Editing an antibody Fv against a streptococcal EIIA protein

The target is EIIA 2 of the Streptococcus phosphoenolpyruvate-dependent sugar phosphotransferase system, or possibly one domain of it.

Target sequence: MKNKLFKVYANKEFQNQTEVYDFLAKKISLDKAEQEVIIQRFVNREQIGSIQISEKVIMPHVVASGYGNHIFLIRPKIPISNWSTQIGDVSIIIVIIFEENVSSEIKSRLNNLIKNLMNPEFITLLKKESQNNLINKLNEL

Starting heavy (HC) and light (LC) chains, each numbered sequentially: VH: QVQLKQSDAELVKPGASVKISCKASGYISTRYARHWVKQKPEQGLDWIGYIRLYTGETKYNEKFKDKVTLTADKSSSTASMHLNSLTSEDSAVYFCKRSRGAEEYWGQGTTLTVSS VL: DILMTQSHKFMSTSVGDRVSITCKASQDIKEDVAWYQQKPGRSPKVLIYSADEQSTGVPDRFTGSGSGTDFTLTISNVQSEDLTDYFCQQSLDTPLTFGVGTKLELK

The two are predicted to dock like this:
């Protein structure tokens, strides 16, 4: 059974960063105790450096053993205001979790995503497209 | 391949104590919690609690906290559950389990029979 | 404690059918529900977590849905090996609690 690399959540409501990280941890792990560790890894990542990649677009990312490979595209129904002291409003969240050793296929798909994120037309597409169209376009990468 | 191996079935007298062990084999990080679950015949599952092997941190279901003590030996990747003052109500199959991301591993179960 | 209620203890179906097993929480648990399968004499096996996420290696015919208090496990194209027990479990708050189960039987 193939793992789905990309998941899209275009209609969720989130009040703040904490709710987003709680949601992500629950989508990554079955175990409440492990979920707490995952949340802390994302919080710690933001203390190392900025996760913002363009206006209102952030890319939280970690490399960690035992959580699998995931790319989540989250577009909150209403943009999240005051994400952190360093980041204001957020309308697109691209979450990346990878194992330390990933296949060349997965590396290639990540590289293709990163290249597209440098294209303003792709950012516009992320902000406007339906959830079904987004997941189809991401799976083509 | 991760496997959880539990100790063998136990037949014990009321009032005794018992230790049920749960050892992980294969490559496994000790930071993950080891959970314990009780199942009586024709009944649902009861969550007992967990222990984090690396830190020794425990969390108990309140209804088991006077019955059960959880311990861990991180060098052997073994969690143990100690049950005291056994009664017939403690007769059940006891499982340990551990999750890693979207995967979950269960021990084979240990049947405890408390009989006079 | 959060009570998880499975209203049907037994459900009858046929191989090839689509069946839905339901679970109701006594309070809003968001998406914090898992579904387990258990065959006689065997350990439970998680099928679905976080309401709709498949565990690794679980066949595509098993899907989950729901949010809040009402949750559903759907088995499309039922196979003979699926005729066994299914439990829901909430993970919002400790103690973690399970439904009493639904046994899926051959019609």
């Amino acid at each position: 059974m193939k793992n789905k690399l990309f998941k899209v959540y275009a209609n969720k409501e989130f009040q703040n960063q904490t709710e987003v990280y709680d949601f992500l941890a629950k989508k990554i792990s079955l175990d409440k105790a492990e979920q707490e560790v995952i949340i802390q890894r994302f919080v710690n990542r933001e203390q190392i450096g900025s996760i913002q990649i363009s206006e209102k677009v952030i890319m939280p990312h970690v490399v960690a053993s035992g959580y699998g490979n995931h790319i989540f595209l989250i577009r909150p129904k209403i943009p999240i205001s005051n994400w952190s002291t360093q980041i204001g409003d957020v309308s697109i969240i691209i979450v990346i979790i990878f194992e330390e050793n990933v296949s060349s296929e997965i590396k290639s798909r990540l590289n293709n995503l990163i290249k597209n994120l440098m294209n303003p037309e792709f950012i516009t597409l992320l902000k406007k497209e339906s959830q079904n169209n987004l997941i189809n376009k991401l799976n083509e990468l | 391949q991760v496997q959880l191996k539990q100790s063998d079935a136990e037949l014990v007298k009321p009032g005794a104590s018992v230790k049920i062990s749960c050892k992980a084999s294969g490559y496994i990080s000790t930071r993950y919690a080891r959970h314990w679950v009780k199942q009586k015949p024709e009944q649902g599952l009861d969550w007992i609690g967990y222990i984090r092997l690396y830190t020794g941190e425990t969390k108990y279901n309140e209804k088991f906290k006077d019955k059960v003590t959880l311990t861990a030996d991180k060098s052997s990747s073994t969690a143990s559950m100690h049950l005291n003052s056994l009664t017939s109500e403690d007769s059940a199959v006891y499982f340990c389990k551990r999750s890693r991301g979207a995967e979950e591993y269960w021990g084979q179960g240990t049947t405890l029979t408390v009989s006079s | 404690d959060i009570l998880m209620t499975q209203s049907h203890k037994f459900m009858s179906t046929s191989v090839g059918d689509r069946v839905s097993i339901t679970c109701k929480a006594s309070q809003d648990i968001k998406e914090d529900v898992a579904w387990y399968q258990q065959k006689p004499g065997r350990s439970p096996k998680v099928l679905i977590y976080s309401a709709d996420e498949q565990s690794t290696g679980v066949p595509d015919r098993f899907t989950g849905s729901g949010s809040g208090t009402d949750f559903t496990l759907t088995i499309s194209n039922v196979q003979s090996e699926d005729l066994t027990d299914y439990f829901c479990q909430q993970s919002l708050d400790t103690p973690l609690t399970f439904g009493v189960g639904t046994k899926l039987e051959l019609k």

All structures here are predicted, and every binding outcome is computed from them rather than measured.

1. If the binder takes on LC Asp52Trp, its engagement with the target will likely be unchanged. Neither version docks convincingly, so this says little about the CDR-L2 position. The starting design remains the template.

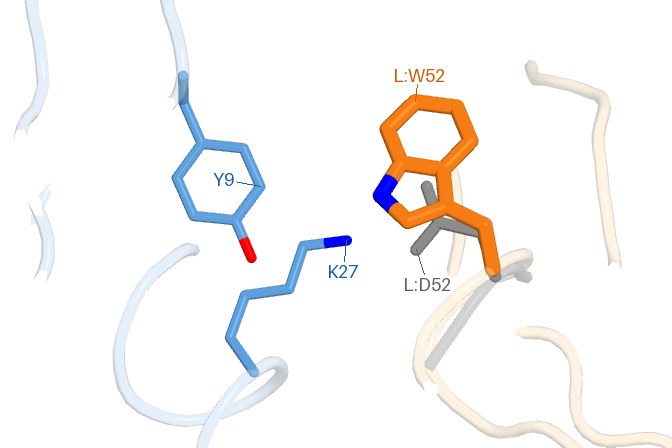
LC Asp52Trp with target Tyr9 and Lys27, showing the old side chain in gray, the new one in orange and target residues in blue. Dashes in these pictures mark polar contacts in a single prediction; some don't hold up in repeat predictions, and the text doesn't count them.

2. When LC Leu96Tyr is modeled, the complex is greatly stabilized. A credible pose appears, with the new CDR-L3 tyrosine against target Lys32. An aromatic ring suits lysine's long carbon chain and may supply a missing anchor. This variant becomes the template.

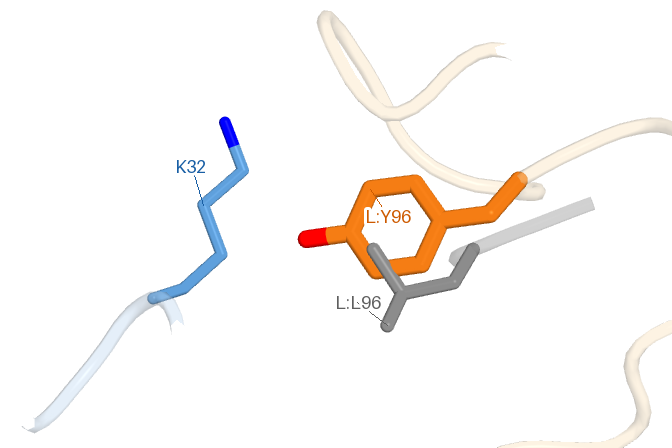
LC Leu96Tyr with target Lys32.

3. Where HC Arg100Tyr + Ala102Pro + Glu103Ala are made in CDR-H3, predicted affinity slips. HC Arg100 only grazes target Glu34 and Gly66, whereas tyrosine rests on Gly66 and hydrogen-bonds to target Glu99. The other two positions keep their faint contacts, but HC Arg31 loses its salt bridge to target Glu34. That loss may outweigh the gains, though no single edit can be blamed.

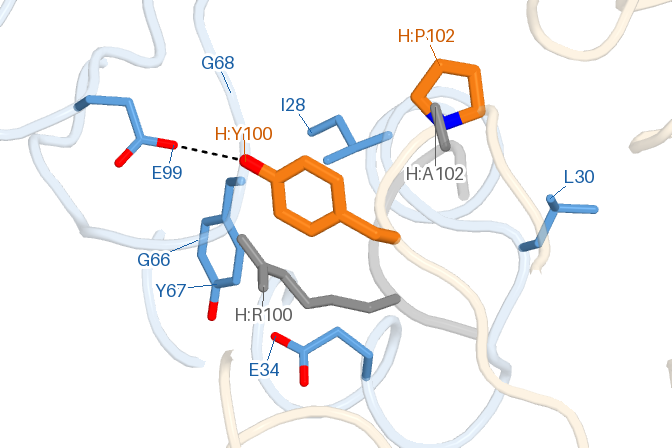
HC Arg100Tyr + Ala102Pro with target Ile28, Leu30, Glu34, Gly66, Tyr67, Gly68 and Glu99.

4. Variant HC Arg100Leu has lower predicted affinity than the template. Leucine still brushes target Glu34 but no longer reaches Gly66, too small a difference to explain much. Both variants that remove this arginine fare worse, so its positive charge may help near the acidic Glu34.

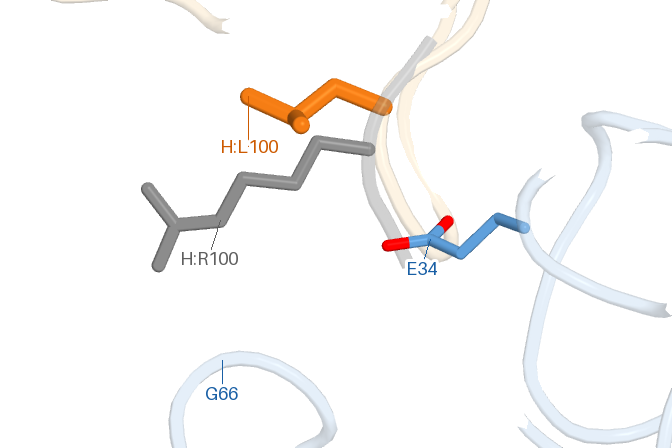
HC Arg100Leu with target Glu34 and Gly66.

5. If the binder takes on HC Arg52Pro, its engagement will likely be preserved. The CDR-H2 arginine lies against target Ala33, while proline makes no consistent contact. HC Arg31 trades its salt bridge to target Glu34 for packing on Val37, and LC Asp32 loses its bridge to target Lys32. These contacts appear dispensable or compensated, and the template stays.

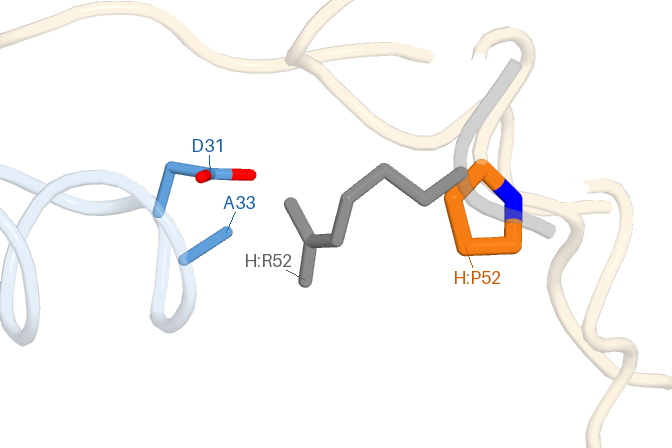
HC Arg52Pro with target Asp31 and Ala33.

6. When LC Glu53Val is modeled, the complex is strongly stabilized. The CDR-L2 glutamate contacts target Lys27, pairs with Lys7 and hydrogen-bonds to Tyr9, whereas valine keeps only the Lys27 packing. LC Asp52 picks up a hydrogen bond to Tyr9, and LC Glu31 settles on target Phe23. The LC Asp32 bridge to target Lys32 and the LC Val46 contact with target Leu30 disappear. A compact, nonpolar side chain perhaps seats the loop better on Lys27, despite the lost charge pairs. This is the new template.

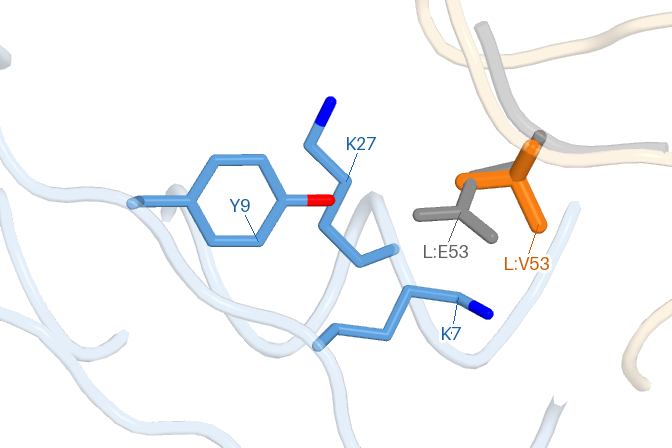
LC Glu53Val with target Lys7, Tyr9 and Lys27.

7. Where HC Arg31Asn is made, predicted affinity holds steady. This CDR-H1 residue now sits at the rim, skimming target Val37 as arginine and target Ala33 as asparagine. It seems to have little to lose, and the edit is not kept.

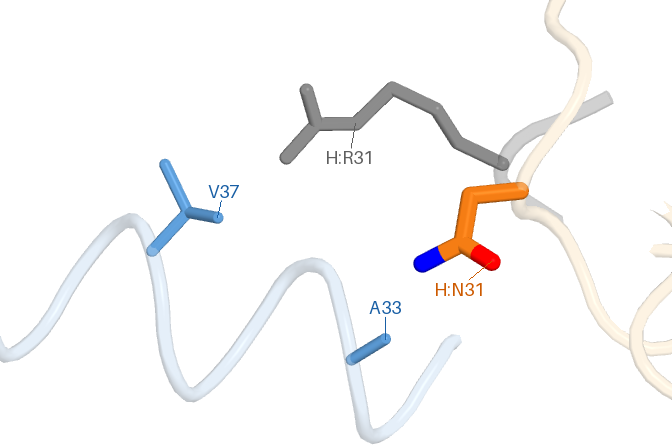
HC Arg31Asn with target Ala33 and Val37.

8. Variant LC Asp52Glu matches the template in predicted affinity. Either acid packs against and hydrogen-bonds to target Tyr9 while forming a salt bridge with Lys27, so the site appears to tolerate the extra length. LC Glu31 swaps its contact with target Phe23 for a bridge to Lys27. The template keeps aspartate.

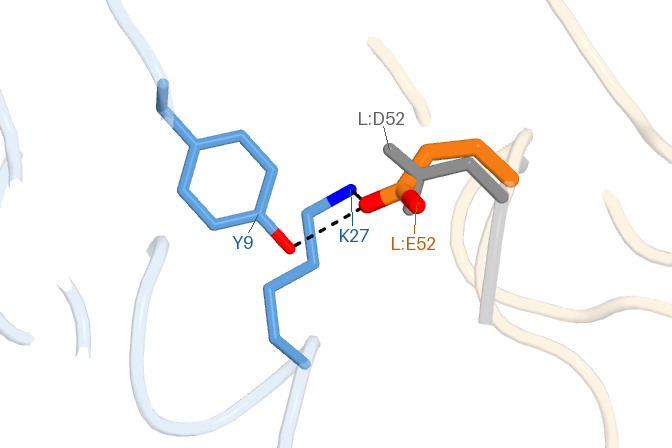
LC Asp52Glu with target Tyr9 and Lys27.

9. If the binder takes on HC Ala33Leu + Ser99Ala + Glu103Lys, its engagement will likely be enhanced. In CDR-H1, the alanine scarcely reaches target Asp31, but leucine hydrogen-bonds to it through its own backbone and packs on target Ala33. In CDR-H3, HC Ala99 extends the serine's contact with target Leu30 to Asp31, while HC position 103 still only grazes Leu30. HC Arg52 gains a salt bridge to target Glu36 and LC Val46 regains Leu30, though LC Glu31 leaves target Phe23. A closer fit around the target's Leu30–Asp31 loop is a plausible cause, but the credit cannot be divided. All three edits enter the template.

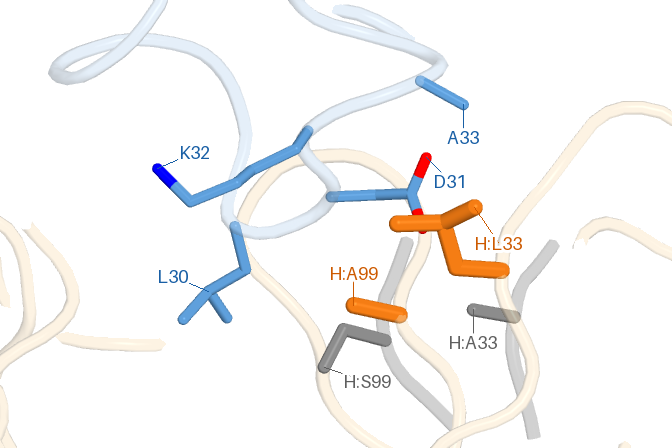
HC Ser99Ala + Ala33Leu with target Leu30, Asp31, Lys32 and Ala33.

10. When HC Arg52Met is modeled, the complex is about as stable as before. Methionine keeps the packing on target Ala33 but cannot form the salt bridge with Glu36. As with proline earlier, the arginine seems optional, though the template retains it.

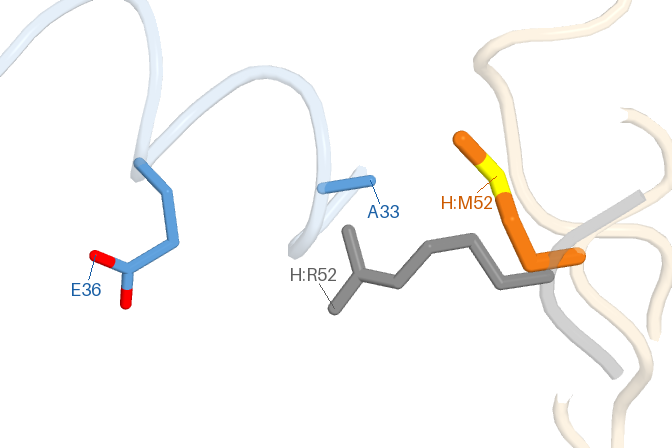
HC Arg52Met with target Ala33 and Glu36.

11. Where LC Ser50Pro is made, predicted affinity falls sharply. The CDR-L2 serine hydrogen-bonds to the backbone of target Lys26, which proline's ring cannot do, although proline packs on both Lys26 and Lys27 and keeps a backbone bond to Lys27. LC Tyr49 loses its hold on Lys27, and LC Asp52 loses its hydrogen bond to target Tyr9. New links from LC Asp32 to target Lys32 and from LC Tyr49 to target Gln35 do not compensate. The missing hydroxyl and a stiffer loop probably unsettle the whole network.

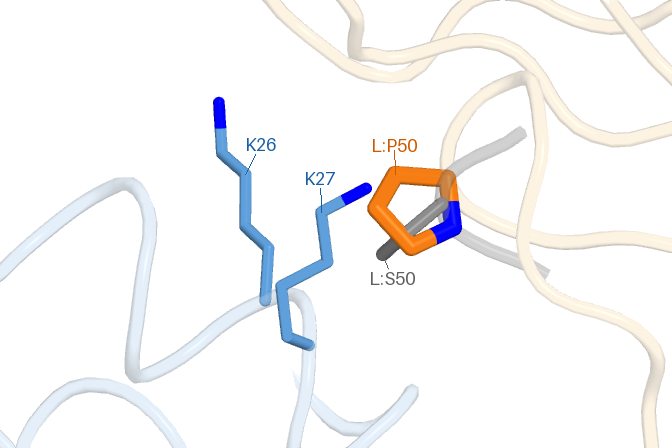
LC Ser50Pro with target Lys26 and Lys27.

12. Variant LC Tyr49Trp has weaker predicted affinity than the template. This framework tyrosine packs on target Lys27 and Leu30 and hydrogen-bonds to the Lys27 backbone. Tryptophan spreads over Ile28 and Ser29 as well, but that bond goes, as does the packing of LC Ser50 on Lys27. Broader contact seems a poor substitute for a well-placed hydroxyl.

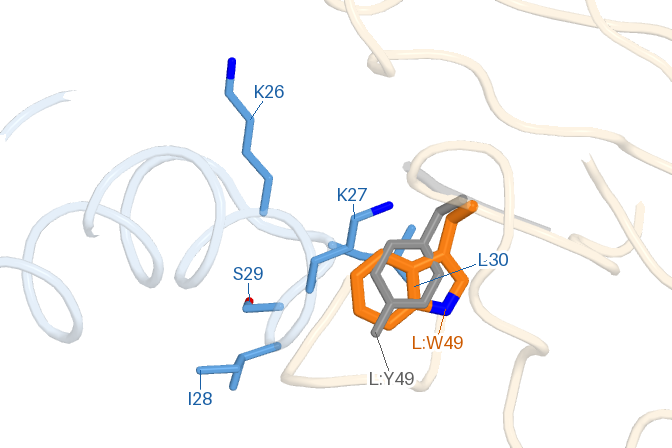
LC Tyr49Trp with target Lys26, Lys27, Ile28, Ser29 and Leu30.

13. If the binder takes on LC Asp52Leu, its engagement will likely be impaired. Leucine sits only loosely by target Tyr9 and Lys27, without the hydrogen bond or salt bridge. LC Glu31 pairs with Lys27 and HC Leu33 packs on target Asp31, but these do not make up the loss. Since glutamate is tolerated, the carboxylate is probably what counts in this pose.

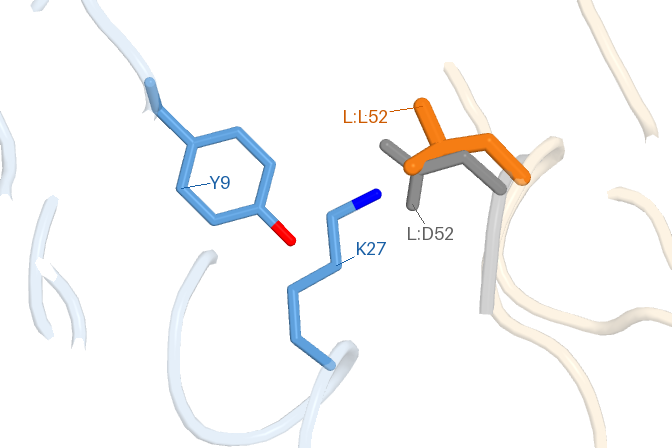
LC Asp52Leu with target Tyr9 and Lys27.

14. When LC Glu31Tyr + Tyr49Gln + Ser50Gln are modeled, the complex is severely destabilized. No reliable pose remains. The edits replace a CDR-L1 acid paired with target Lys12 and two residues that bond to the backbone of target Lys26 and Lys27. Earlier results make LC positions 49 and 50 likely suspects, but this variant cannot separate the three.

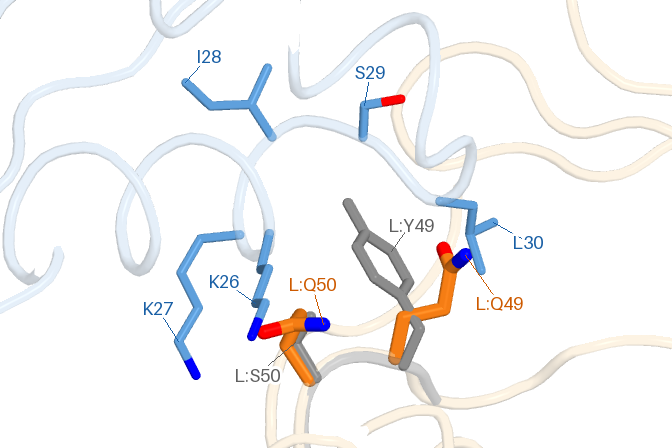
LC Tyr49Gln + Ser50Gln laid onto the template's pose, with target Lys26, Lys27, Ile28, Ser29 and Leu30.

15. Where HC Arg31Gln is made, predicted affinity is preserved. Arginine just brushes target Ala33, and glutamine brushes both Ala33 and Val37, while HC Arg52 loses its packing on Ala33. The position again looks peripheral, and the template stays.

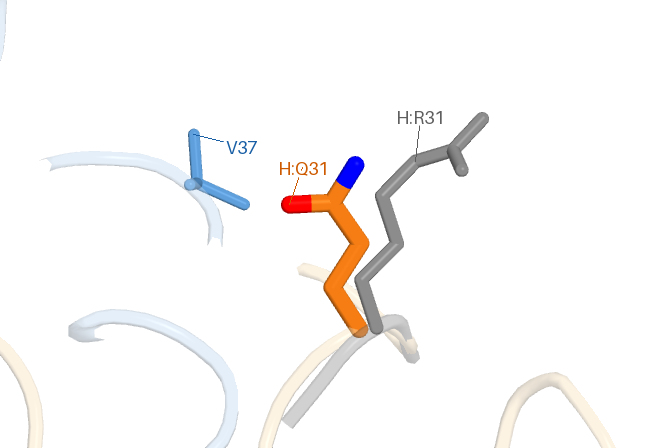
HC Arg31Gln with target Val37.

The best design is variant 9, carrying LC Glu53Val + Leu96Tyr and HC Ala33Leu + Ser99Ala + Glu103Lys. It has a confidently modeled interface and is predicted to bind far better than the starting design.

Final sequences: VH: QVQLKQSDAELVKPGASVKISCKASGYISTRYLRHWVKQKPEQGLDWIGYIRLYTGETKYNEKFKDKVTLTADKSSSTASMHLNSLTSEDSAVYFCKRARGAKEYWGQGTTLTVSS VL: DILMTQSHKFMSTSVGDRVSITCKASQDIKEDVAWYQQKPGRSPKVLIYSADVQSTGVPDRFTGSGSGTDFTLTISNVQSEDLTDYFCQQSLDTPYTFGVGTKLELK

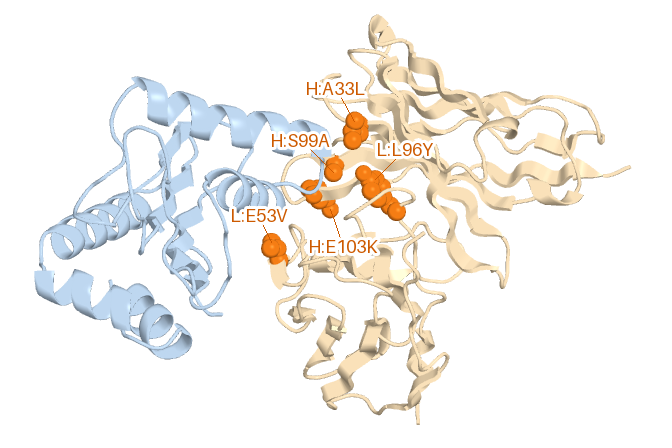
The whole final complex, with the target in pale blue, the binder in pale orange and side chains that differ from the start as orange spheres.

The predictions favor a binder that grips the target from Lys26 to Glu34, across two helices and the loop between them. At target Lys26 and Lys27, they favor tyrosine at LC 49 and serine at LC 50 for backbone hydrogen bonds, an acid at LC 52 that also reaches target Tyr9, and a compact valine at LC 53. Tyrosine at LC 96 suits target Lys32.

On the heavy chain, the favored set includes Leu33 and Ala99 against target Leu30, Asp31 and Ala33, with Lys103 carried along untested on its own. HC Tyr32 and the backbone of HC Gly101 bond to target Glu34 in the model, and HC Arg100 is best retained. HC 31 and 52 tolerate the replacements tried.

The models disfavor proline at LC 50, tryptophan at LC 49, and leucine at LC 52 or HC 100. Above all, they argue against trading the polar bonds around target Lys26 and Lys27 for nonpolar bulk.